# Fitting an antibody to the cysteine loop of a UPF0033 protein

A cysteine, set between a serine and a proline in a loop, marks this binding site. It belongs to a UPF0033 domain-containing protein from Bacillota, and helices flank it with hydrophobic, polar and charged side chains.

Target sequence: MEIDVRGLSCPIPVIRTKAAVEKGEKSLLIMGDTEVARENVAKYLKGAGFSIVDNGVENGVWCIKAEK

The binder is an antibody Fv with a heavy chain (HC) and a light chain (LC).

Starting design: VH: QVQLPESGPRLVKPSETLSLTCSVSGESIIGDTLGWTWIRQHPGKGLEWIGNIYLNEVAEYSPSLKTRLTISIDTSKNQFYLRLNSATAADTAVYYCARINYLDYDSDHWGFGMDVWGQGTTVTVSS VL: DIVMTQSPLSLPVTPGEPASISCRSSQSLQASDGDNYLDWYLQKPGQSPQLLIYLASNRFSGVPDRFSGSGSGTYFTLKISRVEAEDVGVYYCMQVLSDPKTFGQGTKVEIK

This is the structural model for those sequences.
Amino acid sequence: MEIDVRGLSCPIPVIRTKAAVEKGEKSLLIMGDTEVARENVAKYLKGAGFSIVDNGVENGVWCIKAEK
Amino acid sequence: QVQLPESGPRLVKPSETLSLTCSVSGESIIGDTLGWTWIRQHPGKGLEWIGNIYLNEVAEYSPSLKTRLTISIDTSKNQFYLRLNSATAADTAVYYCARINYLDYDSDHWGFGMDVWGQGTTVTVSS
Amino acid sequence: DIVMTQSPLSLPVTPGEPASISCRSSQSLQASDGDNYLDWYLQKPGQSPQLLIYLASNRFSGVPDRFSGSGSGTYFTLKISRVEAEDVGVYYCMQVLSDPKTFGQGTKVEIK
Repeated sequence: MEIDVRGLSCPIPVIRTKAAVEKGEKSLLIMGDTEVARENVAKYLKGAGFSIVDNGVENGVWCIKAEK
Repeated sequence: QVQLPESGPRLVKPSETLSLTCSVSGESIIGDTLGWTWIRQHPGKGLEWIGNIYLNEVAEYSPSLKTRLTISIDTSKNQFYLRLNSATAADTAVYYCARINYLDYDSDHWGFGMDVWGQGTTVTVSS
Repeated sequence: DIVMTQSPLSLPVTPGEPASISCRSSQSLQASDGDNYLDWYLQKPGQSPQLLIYLASNRFSGVPDRFSGSGSGTYFTLKISRVEAEDVGVYYCMQVLSDPKTFGQGTKVEIK
């Protein structure tokens, strides 16, 4: 499942990620544009039992790929 | 019932650090709560967002205050804090702390908001 | 910064009559998920603010159903179908879409 949270301030990126996890999604690709949101989403996913497959930044856009 | 009393000095001298404590009572600061916020209200004016701290200890600051501002949490004391360095008269305000909580947890329509507020504490920055 | 502009700034009301407050944002508050990240708060005299409406139209728990929010994008309205004396105070809209999070100037509702 792809989740685009660019332009959204905290805590919205975590809320969108949590909603997808609680619906049973096991493979996520999340894109955002603030470092605070990147940290929050990564920490949430690790605490929810996901493995972070990729976590990178390119041209001010971060992308997290996570799988459970 | 959750309560969020703010505390700290009522008078701060210019150039000194403005320091406030929000004490969380009626629930643990470690929990499913989304985060905690500081808001201020200048005399005769409206509300201004200062910053948030989330329970993973990630803080988010208003850009206009960021260079002077620290928000931190002490889970063992069930408190979170505001530090604003190099205070000026422009920092005179009533300061509120508040809880940021999930509002539509189990629906397709998810929200959040500041659902519990402290009573506010007045800080005056003056010689 | 997203500028939030409320109208009117002062709203004298007669109890039992409807009231309407508008809030306009300098940028759209609608995210790609379709939600509008606009909240309403009430600050009663001598009290802290309290949440009324979130995501433009959702009443917070315990808020009477005479309060309703509507709008999308850049224009939002809070309505009180029948104003009661306890509804006096200053109403603020707040955008929570992007940083810095910003409030409108407030609308002071008072009894005529």

Every structure and outcome here is computed, and none is measured. Numbering runs sequentially along each chain, and residues without an HC or LC label are the target's. Each trial is compared with the baseline, the best design so far.

## The cysteine loop and its neighboring helices

Trial 1 pairs HC Tyr54Phe with HC Tyr102Val. In CDR-H2, HC Tyr54 hydrogen-bonds to the Cys10 backbone and rests against Cys10, Pro11 and Asn40; in CDR-H3, HC Tyr102 covers Ile15 and Lys18. The result is a predicted loss, and the baseline stands. Phenylalanine, lacking the hydroxyl, gives up the hydrogen bond and Asn40, while valine makes no lasting contact. Either could be responsible.

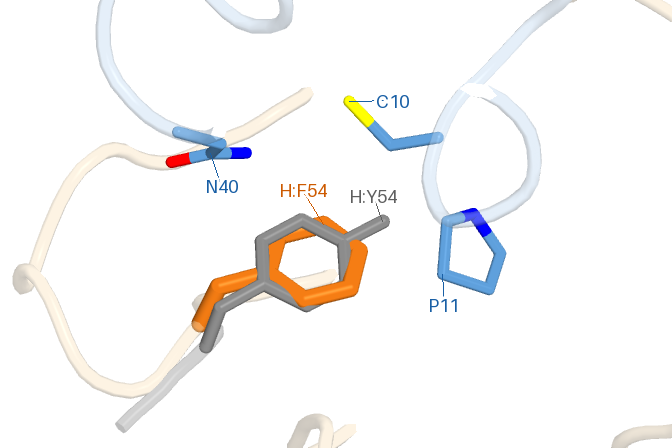
HC Tyr54Phe beside Cys10, Pro11 and Asn40, with the old side chain gray, the new one orange and target residues blue. These views use one predicted model apiece and draw its polar contacts as dashes; the text goes by what most predictions agree on, which may be fewer bonds.

Trial 2 combines HC Phe112Lys and LC Lys101Glu. HC Phe112 of CDR-H3 lies on Pro11, Ile12 and Ile15, and LC Lys101 of CDR-L3 hydrogen-bonds to Ser9 and the Cys10 backbone. The modelled interface deteriorates sharply, so both swaps are dropped. No reliable binding arrangement emerges. Plausibly, lysine suits the hydrophobic patch poorly, and glutamate cannot replace a hydrogen-bond donor.

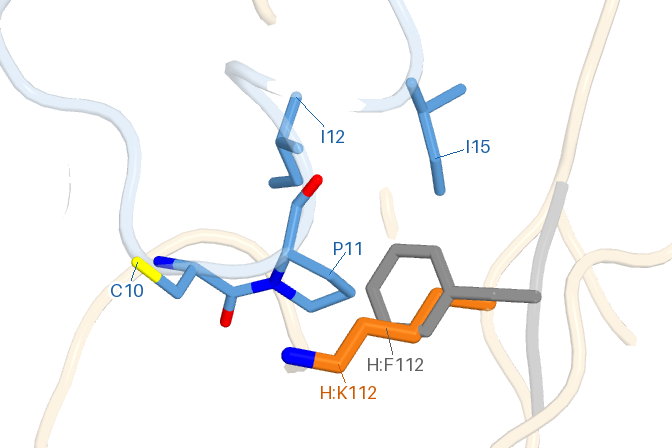
HC Phe112Lys, overlaid on the baseline pose, with Cys10, Pro11, Ile12 and Ile15.

Trial 3 makes HC Asn56Gly and LC Tyr37Phe. HC Asn56 of CDR-H2 hydrogen-bonds to Asn40 and, through its backbone, to Lys43; LC Tyr37 of CDR-L1 leans on Ile12. This brings a predicted gain, and the pair enters the baseline. Phenylalanine keeps Ile12, while glycine has no persistent contact. Lost contacts do not explain a gain, but glycine's flexibility may let the loop settle more comfortably.

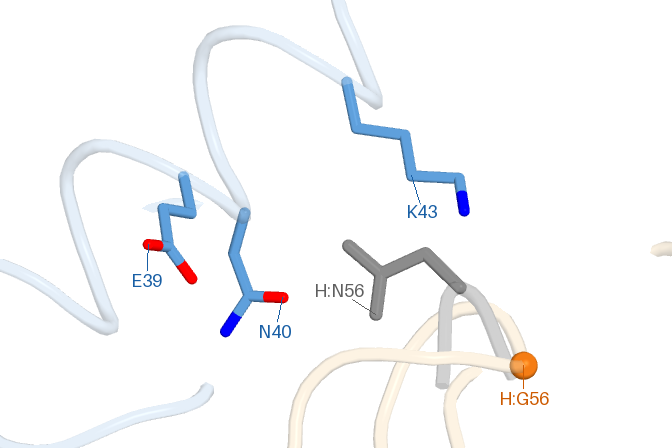
HC Asn56Gly near Glu39, Asn40 and Lys43.

Trial 4 tries HC Tyr54Met, at the Cys10 contact, with HC Asp108Tyr, where the CDR-H3 aspartate touches Lys23. The modelled interface deteriorates, and neither is kept. The new tyrosine reaches Met1, Ala20 and Lys23 and hydrogen-bonds to Glu25. Methionine, however, retains only Pro11, and LC Lys101 loses its bond to Ser9. Peripheral contacts may not compensate for a loosened center.

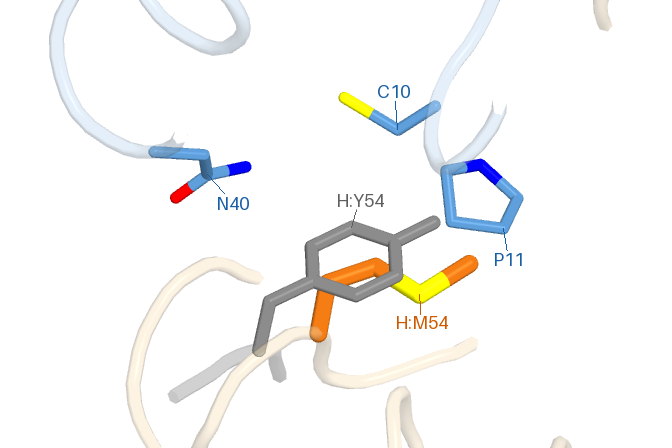
HC Tyr54Met beside Cys10, Pro11 and Asn40.

## CDR-L1 and CDR-H2 at the flanks

Trial 5 joins LC Ala31Val, where alanine grazes Leu8 and Arg16, to LC Phe37Tyr, which restores the original ring over Ile12. The prediction is essentially unchanged, as is the baseline. Valine remains marginal, and tyrosine adds a hydrogen bond to Arg16 without evident benefit. Either ring seems acceptable, which points toward glycine as the source of trial 3's gain.

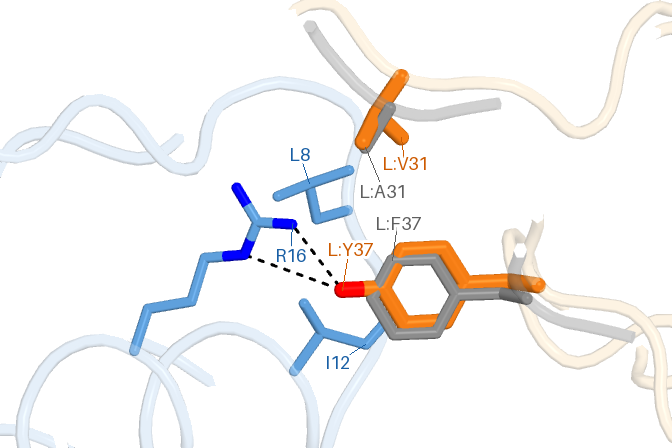
LC Phe37Tyr and LC Ala31Val with Leu8, Ile12 and Arg16.

Trial 6 tests HC Leu55Phe and LC Asp35Lys. HC Leu55 touches Asn40 and Tyr44, with a backbone hydrogen bond to Lys43; LC Asp35 forms a salt bridge with Arg16. The modelled interface holds about level, and the pair is set aside. Phenylalanine meets Val14 and Asn40, while lysine makes no sustained contact. The salt bridge may be dispensable, or the swaps may offset each other.

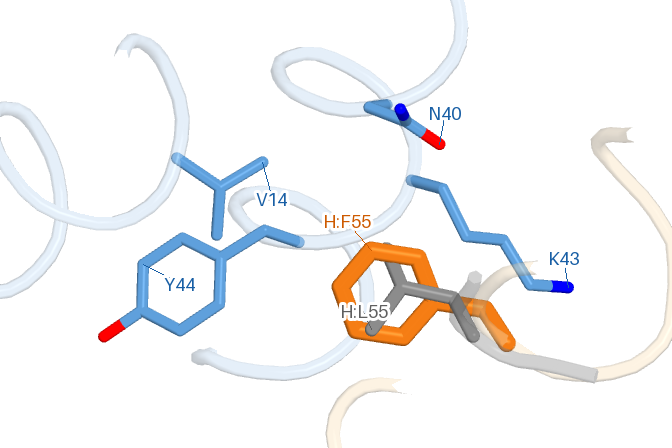
HC Leu55Phe among Val14, Asn40, Lys43 and Tyr44.

## Around Ser9, Pro11 and Ile12

Trial 7 introduces HC Leu103Phe, at a CDR-H3 position with no regular target contact, and LC Lys101Tyr, replacing the partner of Ser9 and Cys10. A large predicted loss rules out the pair. The antibody cannot be placed with confidence. A bulky ring may disrupt the lysine's polar niche, although the HC swap could also disturb its own loop.

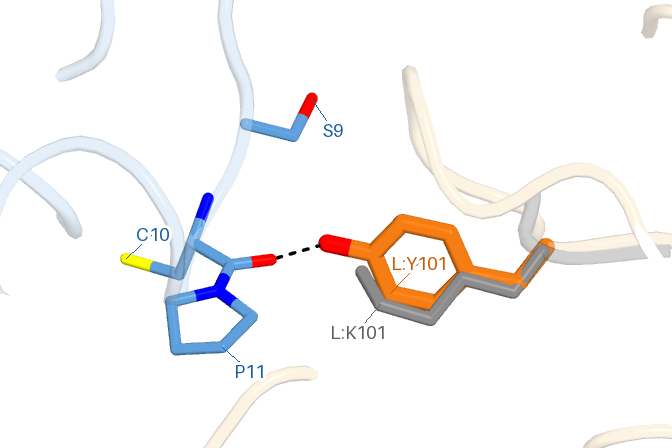
LC Lys101Tyr by Ser9, Cys10 and Pro11.

Trial 8 makes HC Leu34Ala and LC Ser98Thr. HC Leu34 of CDR-H1 contacts Pro11 and Ile15, whereas LC Ser98 only brushes Ser9. There is little predicted change, so the baseline stays. Alanine keeps Pro11 but loses Ile15, threonine skims Gly7 and Ser9, and HC Asp32 gains a salt bridge to Lys18. A smaller side chain appears tolerable at HC 34 in this combination.

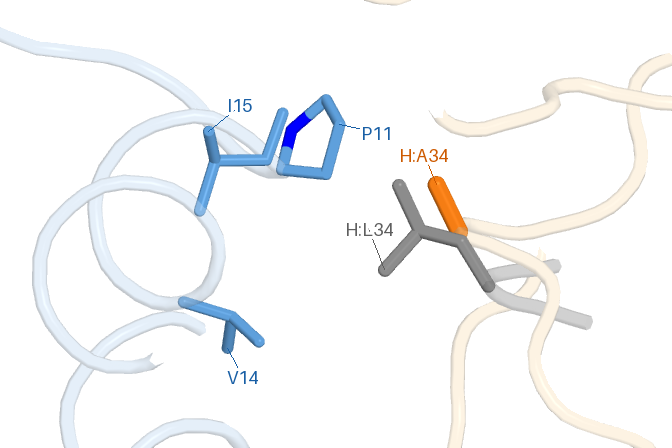
HC Leu34Ala near Pro11, Val14 and Ile15.

Trial 9 is a single swap, LC Phe37Met, at the ring against Ile12. The modelled interface deteriorates greatly, and phenylalanine stays. Methionine still touches Ile12, and HC Asp108 even gains a salt bridge to Lys23, so the contacts do not explain the result. Since tyrosine and phenylalanine both serve, a flat, rigid ring probably gives support that a flexible chain cannot.

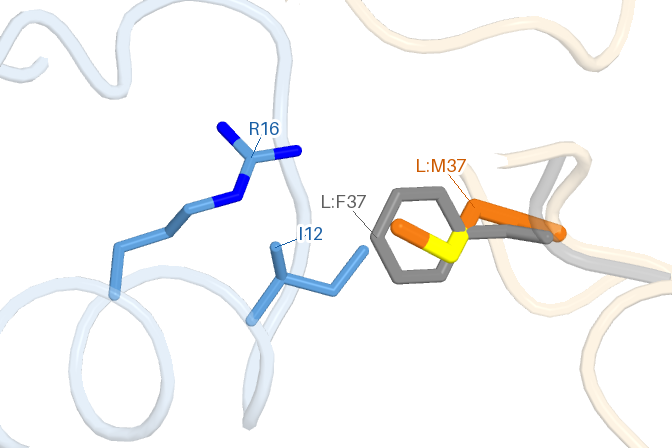
LC Phe37Met with Ile12 and Arg16.

Trial 10 couples HC Tyr54Arg, again at Cys10 and Pro11, with HC Ala59Ile, where alanine just reaches Val36. The predicted loss is large, and both are discarded. No dependable pose is found. Every replacement of HC Tyr54 has accompanied a loss, suggesting that ring and hydroxyl both matter, though none was tested alone.

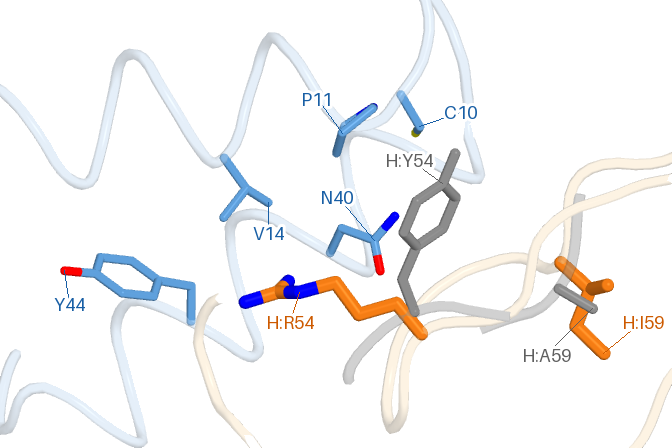
HC Tyr54Arg and HC Ala59Ile, overlaid on the baseline pose, with Cys10, Pro11, Val14, Asn40 and Tyr44.

## CDR-L3 and the heavy-chain loops

Trial 11 changes only LC Asp99Thr, at a CDR-L3 residue in glancing contact with Ser9. The modelled interface improves, and threonine joins the baseline. Its contact is just as faint, though HC Glu57 now touches Lys43. The contacts offer no clear explanation; removing a charge near the target loop may help.

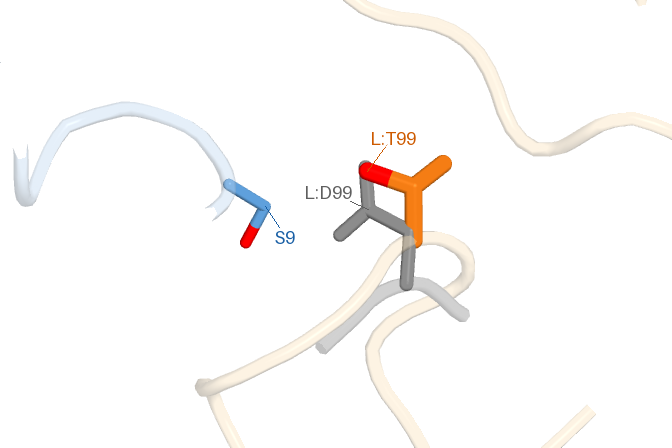
LC Asp99Thr next to Ser9.

Trial 12 pairs HC Tyr102Glu with LC Leu97Ile. The tyrosine lies along Ile15 and Lys18, and the leucine's backbone hydrogen-bonds to Ser9. A predicted gain carries both into the baseline. Glutamate forms a salt bridge with Lys18, and isoleucine adds contact with Leu8 while preserving the Ser9 bonds. CDR-H2 also rearranges its contacts, with the backbones of HC Leu55 and HC Gly56 bonding to Asn40 and Lys43, respectively. Charge pairing and closer packing may both contribute.

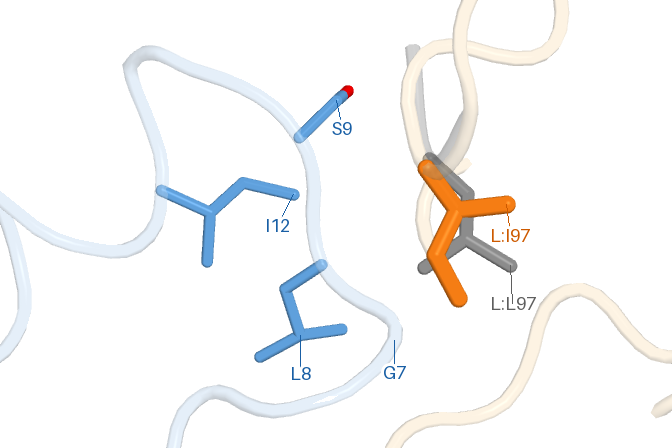
LC Leu97Ile with Gly7, Leu8, Ser9 and Ile12.

Trial 13 tries HC Phe112Leu, on the patch of Pro11, Ile12 and Ile15, and LC Ile97Tyr, at the contact with Leu8 and Ser9. The modelled interface deteriorates severely, and the baseline is retained. The complex has no trustworthy arrangement. Leucine may underfill the patch, or tyrosine may crowd the backbone pairing with Ser9.

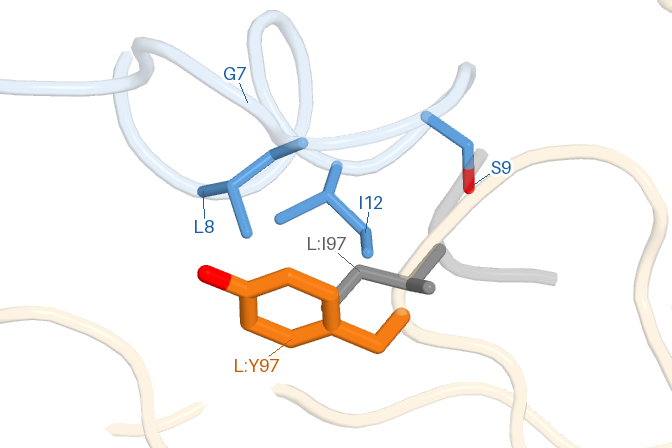
LC Ile97Tyr beside Gly7, Leu8, Ser9 and Ile12.

Trial 14 makes the lone reversal HC Gly56Asn, where glycine's backbone now bonds to Lys43. A predicted loss follows, so glycine remains. Asparagine regains its hydrogen bond to Asn40 and touches Lys43, but the backbone bond to Lys43 disappears, and HC Leu55 and HC Val58 lose interactions with Asn40. This isolates glycine's benefit, which probably comes from letting the loop lie close to the helix.

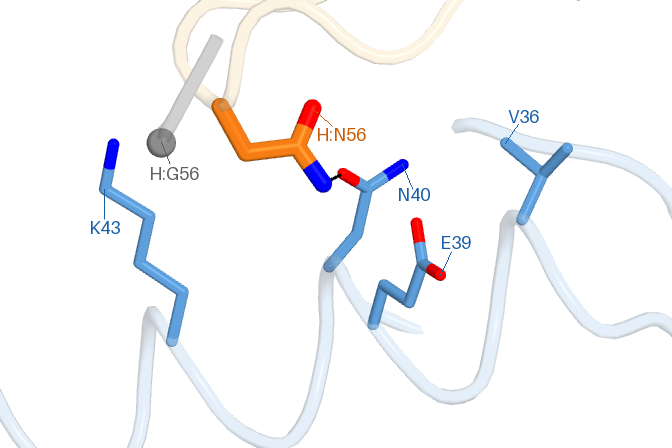
HC Gly56Asn near Val36, Glu39, Asn40 and Lys43.

Trial 15 combines HC Leu34Ile, over Pro11 and Ile15, with LC Lys101Arg, at the bonds to Ser9 and Cys10. The outcome is a large predicted loss, and neither is adopted. Arginine keeps those bonds, but isoleucine loses steady contact, and interactions with Asn40 and Lys23 fall away elsewhere. Isoleucine's branching or arginine's bulk may shift the antibody.

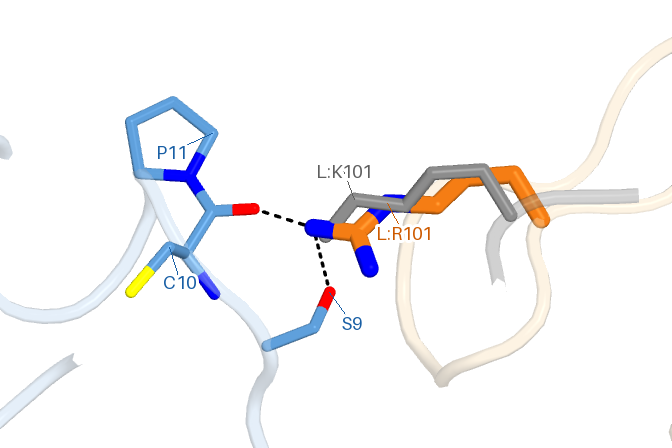
LC Lys101Arg with Ser9, Cys10 and Pro11.

## The whole interface

The best design is the baseline from trial 12, carrying HC Asn56Gly, HC Tyr102Glu, LC Tyr37Phe, LC Leu97Ile and LC Asp99Thr. It shows a large predicted gain over the start, with a confidently modelled interface.

Final design: VH: QVQLPESGPRLVKPSETLSLTCSVSGESIIGDTLGWTWIRQHPGKGLEWIGNIYLGEVAEYSPSLKTRLTISIDTSKNQFYLRLNSATAADTAVYYCARINELDYDSDHWGFGMDVWGQGTTVTVSS VL: DIVMTQSPLSLPVTPGEPASISCRSSQSLQASDGDNFLDWYLQKPGQSPQLLIYLASNRFSGVPDRFSGSGSGTYFTLKISRVEAEDVGVYYCMQVISTPKTFGQGTKVEIK

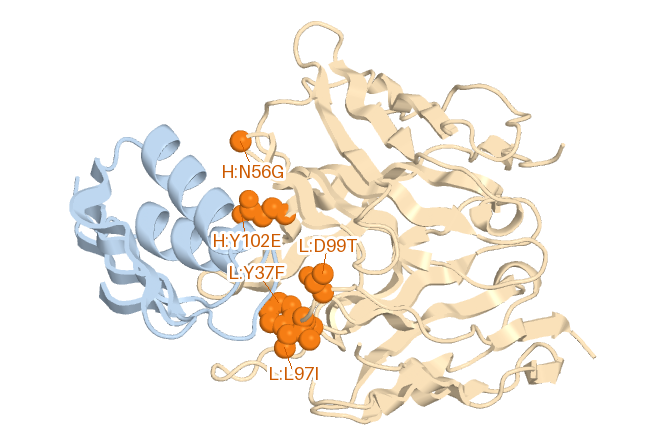
The final complex, with the target pale blue, the binder pale orange and side chains that differ from the start as orange spheres.

At the cysteine loop, the predictions favor HC Tyr54 and LC Lys101 as hydrogen-bond partners, with the CDR-L3 backbone holding Ser9. Over Pro11, Ile12 and Ile15, they favor aromatic cover from HC Phe112 and a ring at LC 37. Glycine at HC 56 suits the helix bearing Asn40 and Lys43, and threonine is preferred to aspartate at LC 99. Glutamate at HC 102, facing Lys18, and isoleucine at LC 97, against Leu8, are favored as a pair.

The predictions argue directly against methionine at LC 37 and asparagine at HC 56. They also discourage replacing HC Tyr54, HC Phe112 or LC Lys101, even conservatively, although that evidence comes entirely from paired swaps.